The target was a thiamin pyrophosphokinase-like substrate-binding domain-containing protein from Helicobacter pylori, of which the sequence used may represent a single domain. Its binding site combined several strands with neighboring loops and both ends of the chain, and presented many aromatic and aliphatic side chains.

Target sequence: MLETPFTLPSFKGEQISLFSLDFKAQFTSKNLKYPLKNLRLKTLFSGSLNEATDSFFSLSSEPKSVVLVYQKFL

Starting nanobody (VHH) sequence: QVQLVESGGGSVQPGESLRLSCQASGRISNLNSMAWYRQAPGKQRELVARVNRGGSAKYGDSAWGRFTISRDNTRNTVYLQMTSLNVEDTAVYYCNGIRALDGSFYPDGFYWGRGTQVTVSS

In silico complex, binder last:
């Protein structure tokens, strides 16, 4: 589990799932196929089945929060 | 702590080949994946190639058809065979390692080497 903001190594097409228990935090992403733009993750499955579009992806939030990041290739 | 040490960089002419090596050391004997990234002056660091423990590989757009990543799990070493090099391949090449549990990151489960310079010039 990682606290925002973070940048993680990835590859184009990598399956990525994001899970948060802070339903009020607003998330912003870079280099995800389904971008988050000041978006709340209101359910456990809201961030699942995303995909990286570049060599790294990043996630930030307001306020800072802890996110479980799952990458299937690993 | 895991340390990653790159070797094999150098200066070559366009069209030549070069083989990079990265040895993992320290207490981590198993990395879930290992990769090569590169960073040319004024550019963002980009993926060249990544290989998981099972030997499956993914390649960045810049490596298409010219580079091969391979992994020797008994020596905990990853290689990058580069062929048909051109001036645009000039960069610092970084070894990356990831340790994770069932696809989930540990907080301190990613590692970077210090890099090795590859220069392609005529």
């Amino acid at each position: 589990m990682l606290e925002t903001p973070f940048t993680l190594p990835s590859f184009k097409g990598e399956q990525i799932s994001l899970f948060s228990l802070d339903f009020k935090a607003q998330f912003t992403s870079k280099n995800l196929k389904y971008p988050l733009k000041n978006l709340r993750l209101k359910t456990l499955f809201s961030g699942s089945l995303n995909e990286a579009t570049d060599s790294f992806f990043s996630l930030s939030s307001e306020p800072k929060s802890v996110v479980l990041v799952y990458q299937k290739f690993l | 702590q895991v340390q990653l040490v790159e070797s094999g960089g150098g200066s070559v002419q366009p069209g030549e080949s070069l083989r990079l090596s990265c040895q993992a050391s320290g207490r981590i004997s198993n990395l879930n994946s290992m990769a090569w990234y590169r960073q040319a002056p004024g550019k963002q660091r980009e993926l060249v190639a990544r290989v998981n423990r099972g030997g499956s590989a993914k390649y960045g757009d810049s490596a298409w058809g010219r580079f091969t990543i391979s992994r020797d799990n008994t020596r905990n070493t990853v290689y990058l065979q580069m062929t048909s090099l051109n001036v645009e391949d000039t960069a610092v090449y970084y070894c990356n390692g990831i340790r994770a549990l069932d696809g989930s990151f540990y907080p301190d489960g990613f590692y970077w080497g210090r890099g090795t310079q590859v220069t392609v010039s005529s």

All structures and binding outcomes were computed, and none of these nanobodies was made or assayed. Residues are numbered sequentially along each chain rather than by an antibody scheme, and all substitutions were in the binder.

In the starting design, framework residues Y37, R45, L47 and W112 covered a patch formed by target P9, F11, S55 and F56. CDR2 lay against target F11 and F73, while CDR3 reached target L2, L8, Q71 and L74.

Design 1 introduced S56→K/S104→I. In CDR2, S56 had only grazed target F73, and in CDR3, S104 had been similarly marginal against target L68, V69 and Y70. The pair was predicted to bind better and was carried forward. K56 now rested on target F73 and I104 on target L68. Both longer side chains probably covered nonpolar surface that serine could hardly reach, although their contributions were not separated.

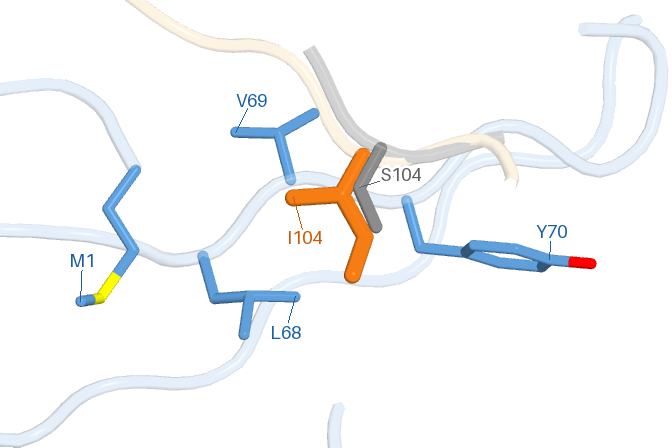
S104→I beside target M1, L68, V69 and Y70, with the old side chain in gray, the new one in orange and target residues in blue. Each close-up shows one of several predicted models, with close polar atoms joined by dashes; only those that persist from model to model count as bonds in the text.

Design 2 combined R50→T/I104→Y/Y106→S. R50 had contacted target F11 and F73, I104 had contacted target L68, and Y106 had brushed target M1 and L2. Predicted binding was about the same, so design 1 was retained. T50 kept both aromatic partners, Y104 added target Y70, and S106 remained peripheral. Elsewhere, binder N32 gained a hydrogen bond to the target L74 backbone and W112 reached target P9, but P107 left target L2. Gains and losses may have offset one another.

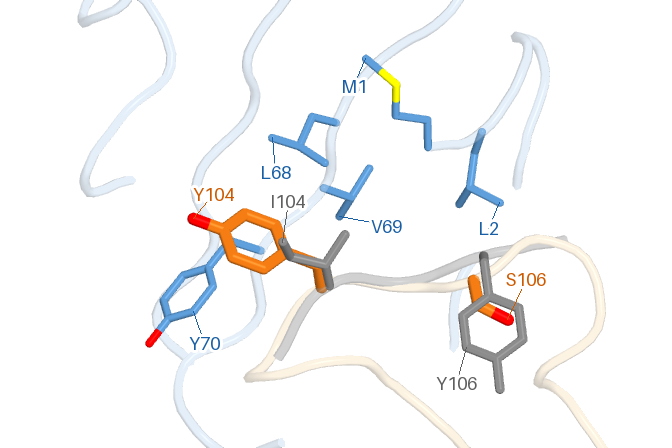
I104→Y/Y106→S with target M1, L2, L68, V69 and Y70.

In design 3, K56→P replaced the lysine lying against target F73. The calculation strongly disfavored this substitution and yielded no reliable binding arrangement. Proline restricts the backbone and lacks an amide hydrogen, so it may have distorted CDR2 as well as removing the lysine contact.

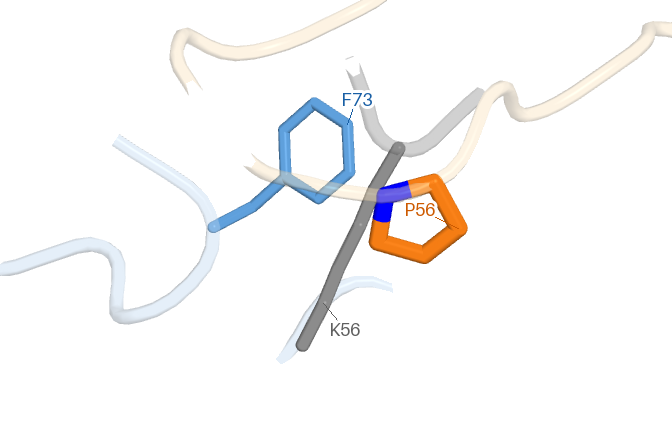
K56→P superimposed on the earlier design's pose, near target F73.

Design 4 carried S33→P/A100→R/Y106→R. S33 in CDR1 had skimmed target F73 and L74, A100 had sat against target L74, and Y106 had lightly touched target M1 and L2. It was expected to be a much weaker binder and could not be placed on the target with confidence. Crowding by R100 or backbone strain from P33 was plausible, but no single cause could be assigned.

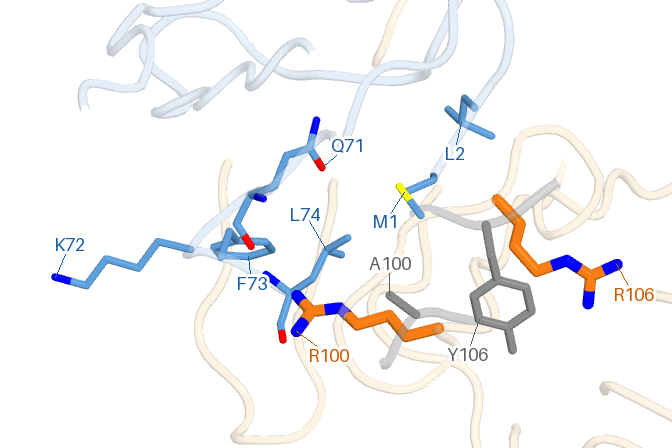
A100→R/Y106→R overlaid on the earlier design's pose, with target M1, L2 and Q71 through L74.

Design 5 tested V51→E/K58→Q/I104→V. V51 had made marginal contact with target F73, whereas K58 had lain against target F11 and F73, and I104 against target L68. The variant was predicted to bind far worse, and its position on the target was uncertain. Position 51 usually faces inward in a nanobody, so a charge there might have unsettled CDR2, though the other substitutions could also have contributed.

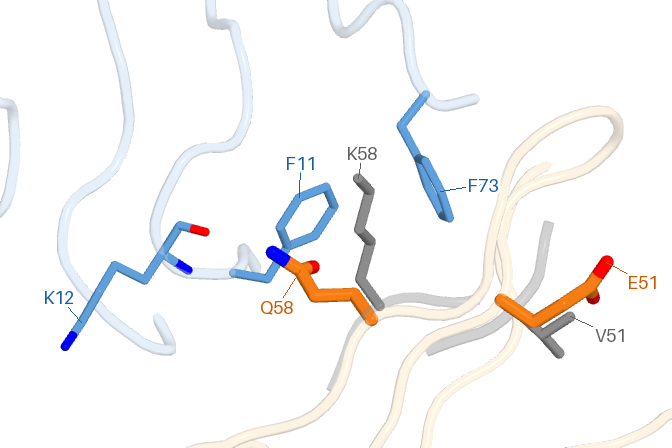
V51→E/K58→Q placed on the earlier design's pose, with target F11, K12 and F73.

In design 6, K58→Y/F105→N altered the lysine beside target F11 and F73, together with a phenylalanine touching target L2, L8, V69, Q71 and L74. The calculation showed no clear preference, leaving design 1 as the best design so far. Y58 kept target F11 and hydrogen-bonded to the target K12 backbone. N105 lost target L8 and L74 but preserved the backbone hydrogen bonds to target M1 and V69 and added a bond to target Q71. Polar interactions may have compensated for the reduced packing.

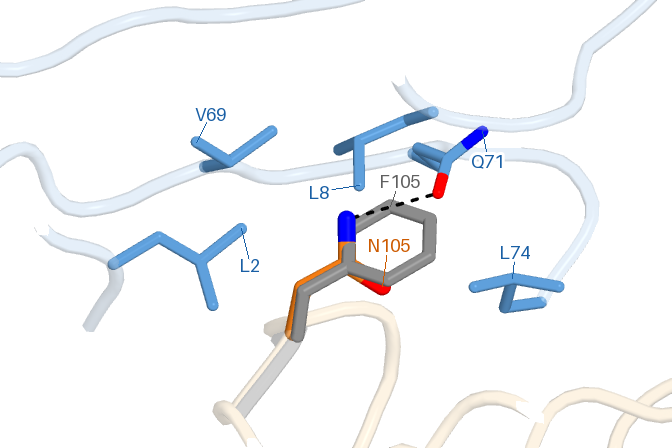
F105→N among target L2, L8, V69, Q71 and L74.

Design 7 contained only N52→V. The asparagine had both leaned on target F73 and hydrogen-bonded to its backbone. Much weaker binding was predicted, with no dependable model of the complex. Valine is similar in size but its branched side chain cannot form that bond, suggesting that the amide helped to anchor CDR2.

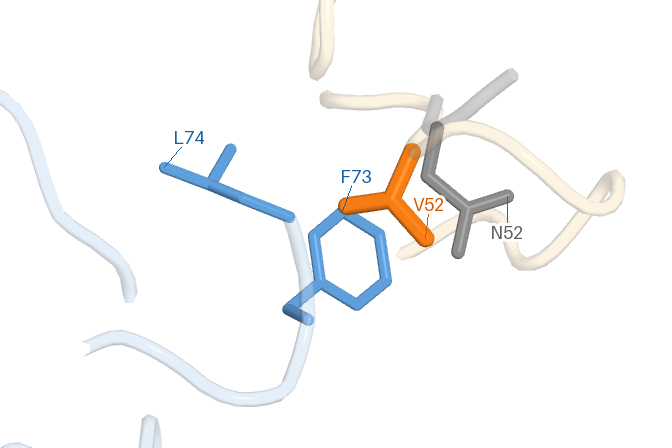
N52→V superimposed on the earlier design's pose, beside target F73 and L74.

Design 8 made the substitution P107→Y at a proline that had rested on target L2. It was expected to bind about as well as design 1 and was not adopted. Y107 only brushed target M1 and L2, which suggested that the proline contact contributed little.

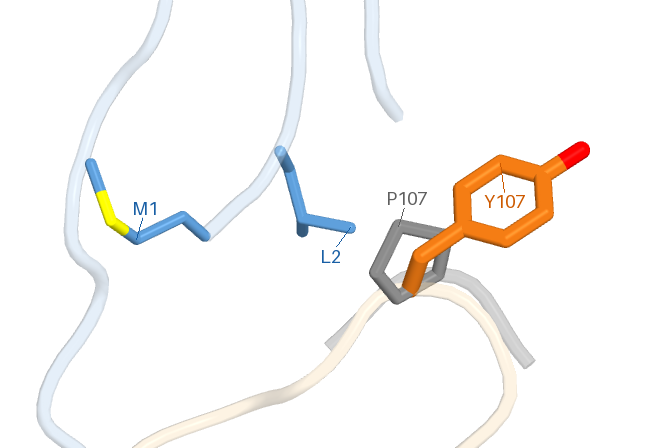
P107→Y near target M1 and L2.

In design 9, F105→V removed the ring that had contacted target L2, L8, V69, Q71 and L74. This was favored by the calculation and became the best design so far. V105 retained only the backbone pairing with target V69 and packing against target Q71, while binder N96 gained contact with target P9 and I104 with target Y70. The smaller residue may have let CDR3 settle differently, since its own contacts did not explain the gain.

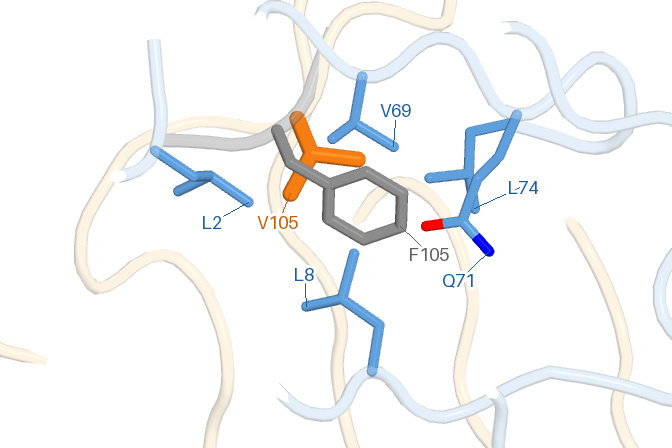
F105→V with target L2, L8, V69, Q71 and L74.

Design 10 added V105→Q/Y106→I/F110→L to design 9. V105 had engaged target V69 and Q71, Y106 had scarcely reached target L2, and F110 had lain on target L8. The result was expected to be a stronger binder, and all three substitutions were carried forward. Q105 paired with the backbones of target M1 and V69, contacted target L2, L8, V69 and Q71, and hydrogen-bonded to the last of these. L110 reached target P9 as well as L8, and I106 stayed peripheral. These gains apparently outweighed the loss of the contacts that binder N96 and I104 had just acquired.

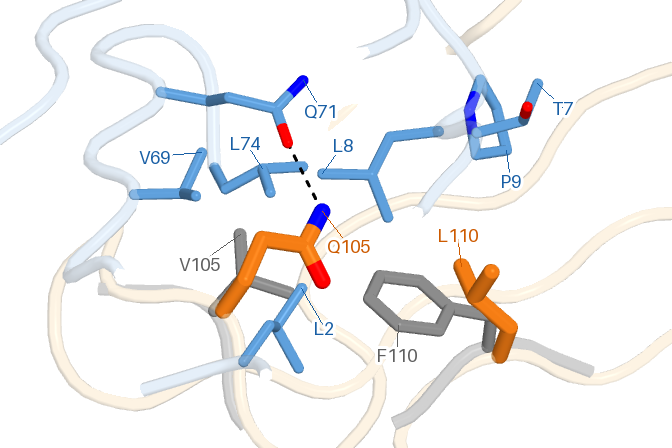
V105→Q/F110→L with target L2, T7, L8, P9, V69, Q71 and L74.

Design 11 introduced G103→T/L110→F. G103 had formed backbone hydrogen bonds with target Q71 and L74, and L110 had covered target L8 and P9. The combination was heavily disfavored by the calculation. F110 kept both partners, but T103 made no stable contact, I104 left target L68, and the Q105 backbone exchanged target M1 for Q71. Because earlier designs had accommodated F110, loss of the small, flexible glycine was the likelier cause.

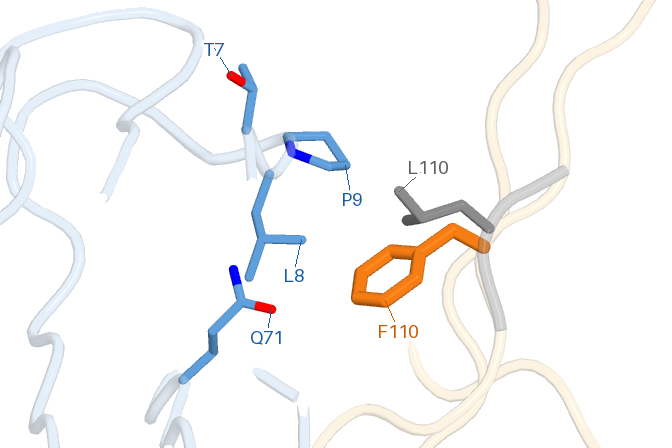
L110→F beside target T7, L8, P9 and Q71.

Design 12 combined N52→K/G103→R/Q105→N. All three original residues had formed hydrogen bonds: N52 with target F73, G103 with target Q71 and L74, and Q105 with target M1, V69 and Q71. Binding was predicted to be far worse. K52 still touched target F73 but lacked the bond, R103 had no persistent partner, and N105 shifted to target Y70, Q71, K72 and L74. CDR3 appeared to have slipped along the target strand, although no one substitution could be held responsible.

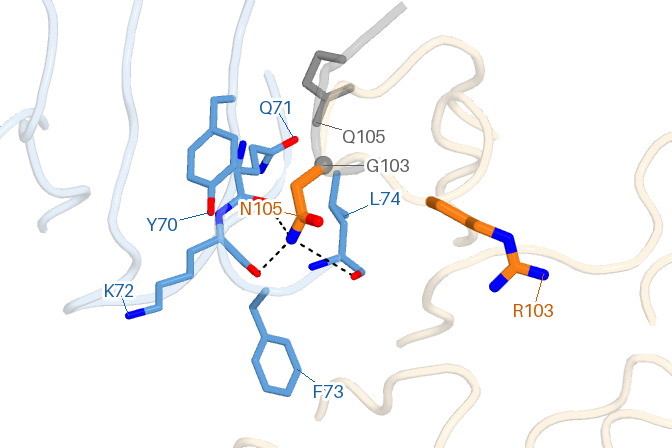
G103→R/Q105→N with target Y70 through L74, the earlier binder overlaid on the new pose.

In design 13, Q105→A/P107→V replaced the glutamine spanning target L2, L8, V69 and Q71 and the proline on target L2. Predicted binding hardly changed, and design 10 was kept. A105 lost target L8 and Q71 but maintained the backbone bonds to target M1 and V69, while V107 only skimmed target M1 and L2. Backbone pairing at position 105 therefore seemed more important than the glutamine amide.

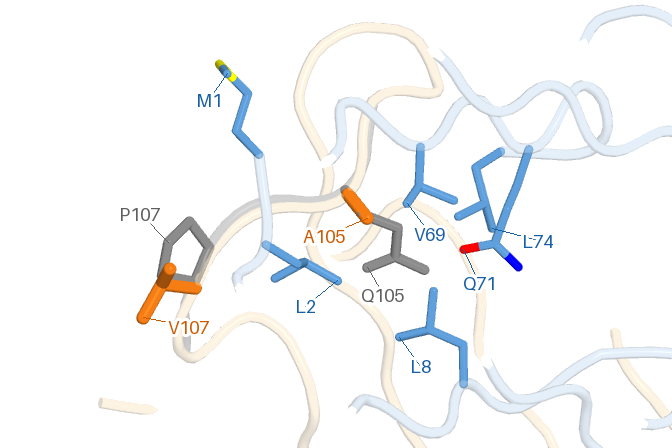
Q105→A/P107→V with target M1, L2, L8, V69, Q71 and L74.

Design 14 tested I98→T, at a residue that had bridged target P9 and L74. The calculation neither favored nor disfavored it, and it was not carried forward. T98 held on to target L74 alone, so the contact with target P9 was probably dispensable at this position.

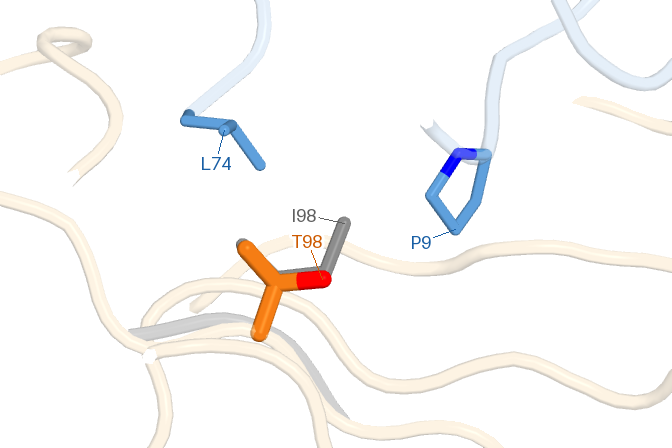
I98→T with target P9 and L74.

Design 15 carried I98→F/G103→Y, changing the isoleucine against target P9 and L74 and the glycine paired with target Q71 and L74. It was expected to be a far weaker binder than design 10. F98 preserved both contacts, whereas Y103 had no lasting contact with the target. This again pointed to position 103, although that glycine was never replaced on its own.

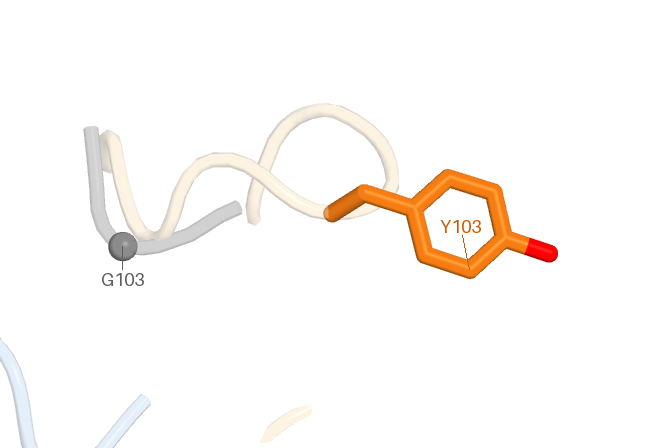
G103→Y with the earlier binder overlaid on the new pose and no target residue near enough to be drawn.

In design 16, I106→M exchanged a residue that had only grazed target M1 and L2. The prediction was essentially unchanged, and design 10 remained the best design so far. M106 just reached target L2, consistent with a side chain lying largely outside the interface.

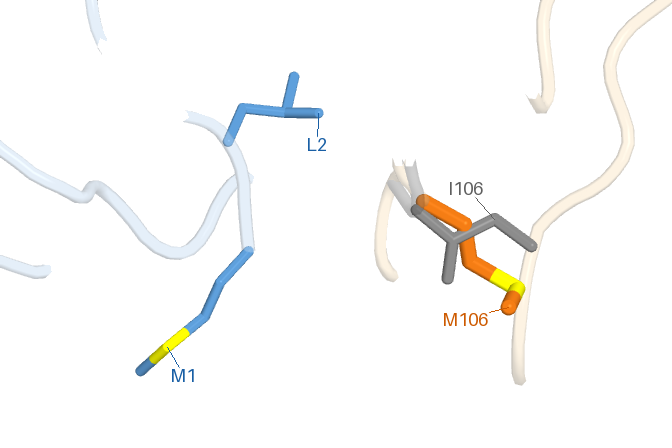
I106→M near target M1 and L2.

Design 17 introduced A100→W where the alanine had sat against target L74. The calculation disfavored it by a wide margin. W100 found no stable partner, and target L74 also lost its packing with binder I98 and its backbone bond with binder G103. The indole was probably too large for this space and displaced the end of the target chain.

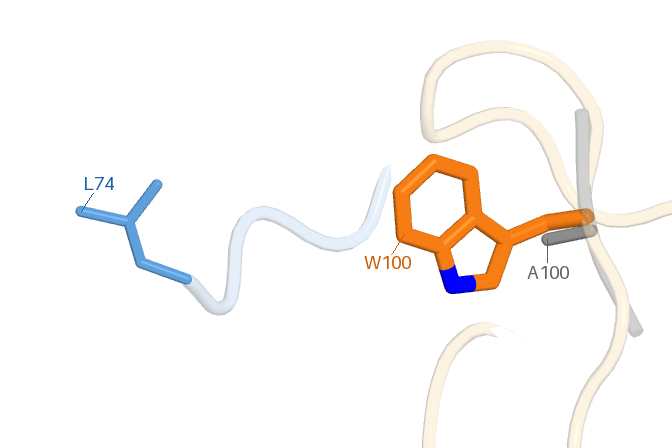
A100→W beside target L74.

Design 18 combined I104→S/Q105→L/I106→Y. I104 had rested on target L68, Q105 had contacted target L2, L8, V69 and Q71, and I106 had brushed target M1 and L2. The variant was predicted to bind worse. S104 made only glancing contacts, Y106 remained peripheral, and L105 kept its backbone pairing but lacked the side-chain bond to target Q71. Binder G103 also lost its bond to target L74. Reduced packing at position 104 was a plausible contributor, in keeping with design 1, but was not isolated.

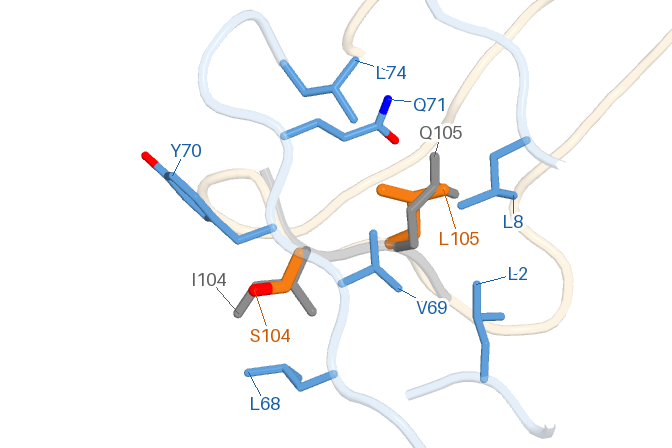
I104→S/Q105→L with target L2, L8, L68, V69, Y70, Q71 and L74.

Design 10 was the best of the series and was predicted to bind far better than the starting design, with a confidently modelled interface. It differed from the start by S56→K/S104→I/F105→Q/Y106→I/F110→L.

Its sequence was: QVQLVESGGGSVQPGESLRLSCQASGRISNLNSMAWYRQAPGKQRELVARVNRGGKAKYGDSAWGRFTISRDNTRNTVYLQMTSLNVEDTAVYYCNGIRALDGIQIPDGLYWGRGTQVTVSS

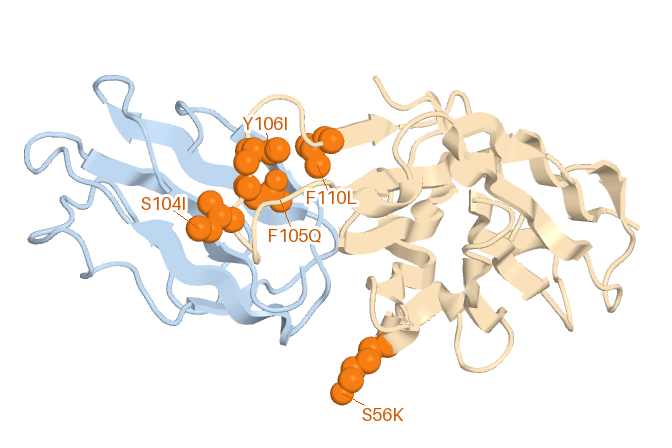
The complete design 10 complex, with the target in pale blue, the binder in pale orange and side chains differing from the start as orange spheres.

Overall, the predictions favored a binder that paired its CDR3 backbone with the target and covered the adjacent nonpolar surface. Binder G103 bonded to target Q71 and L74, and position 105 to target M1 and V69. Glycine at 103 and alanine at 100 appeared to give the close fit required. Position 105 was more permissive: valine was preferred to phenylalanine, and glutamine and alanine both featured in designs favored over the valine variant. The preferred designs also had a sizable nonpolar side chain at 104 against target L68, and leucine at 110 against target L8 and P9.

In CDR2, the predictions favored the hydrogen-bonding N52, accompanied by the long side chain of K56, at target F73. Framework Y37, R45, L47 and W112 covered the patch around target S55 and F56, and binder D61 formed a salt bridge with target K12, but none of these was varied. Binder positions 106 and 107 tolerated several side chains, and position 98 accepted threonine. The calculations argued against proline at 56, valine at 52, bulk at 100 and, by inference from combined substitutions, any larger residue at 103. Proline at 33 and glutamate at 51 remained suspect, having appeared only in strongly disfavored combinations.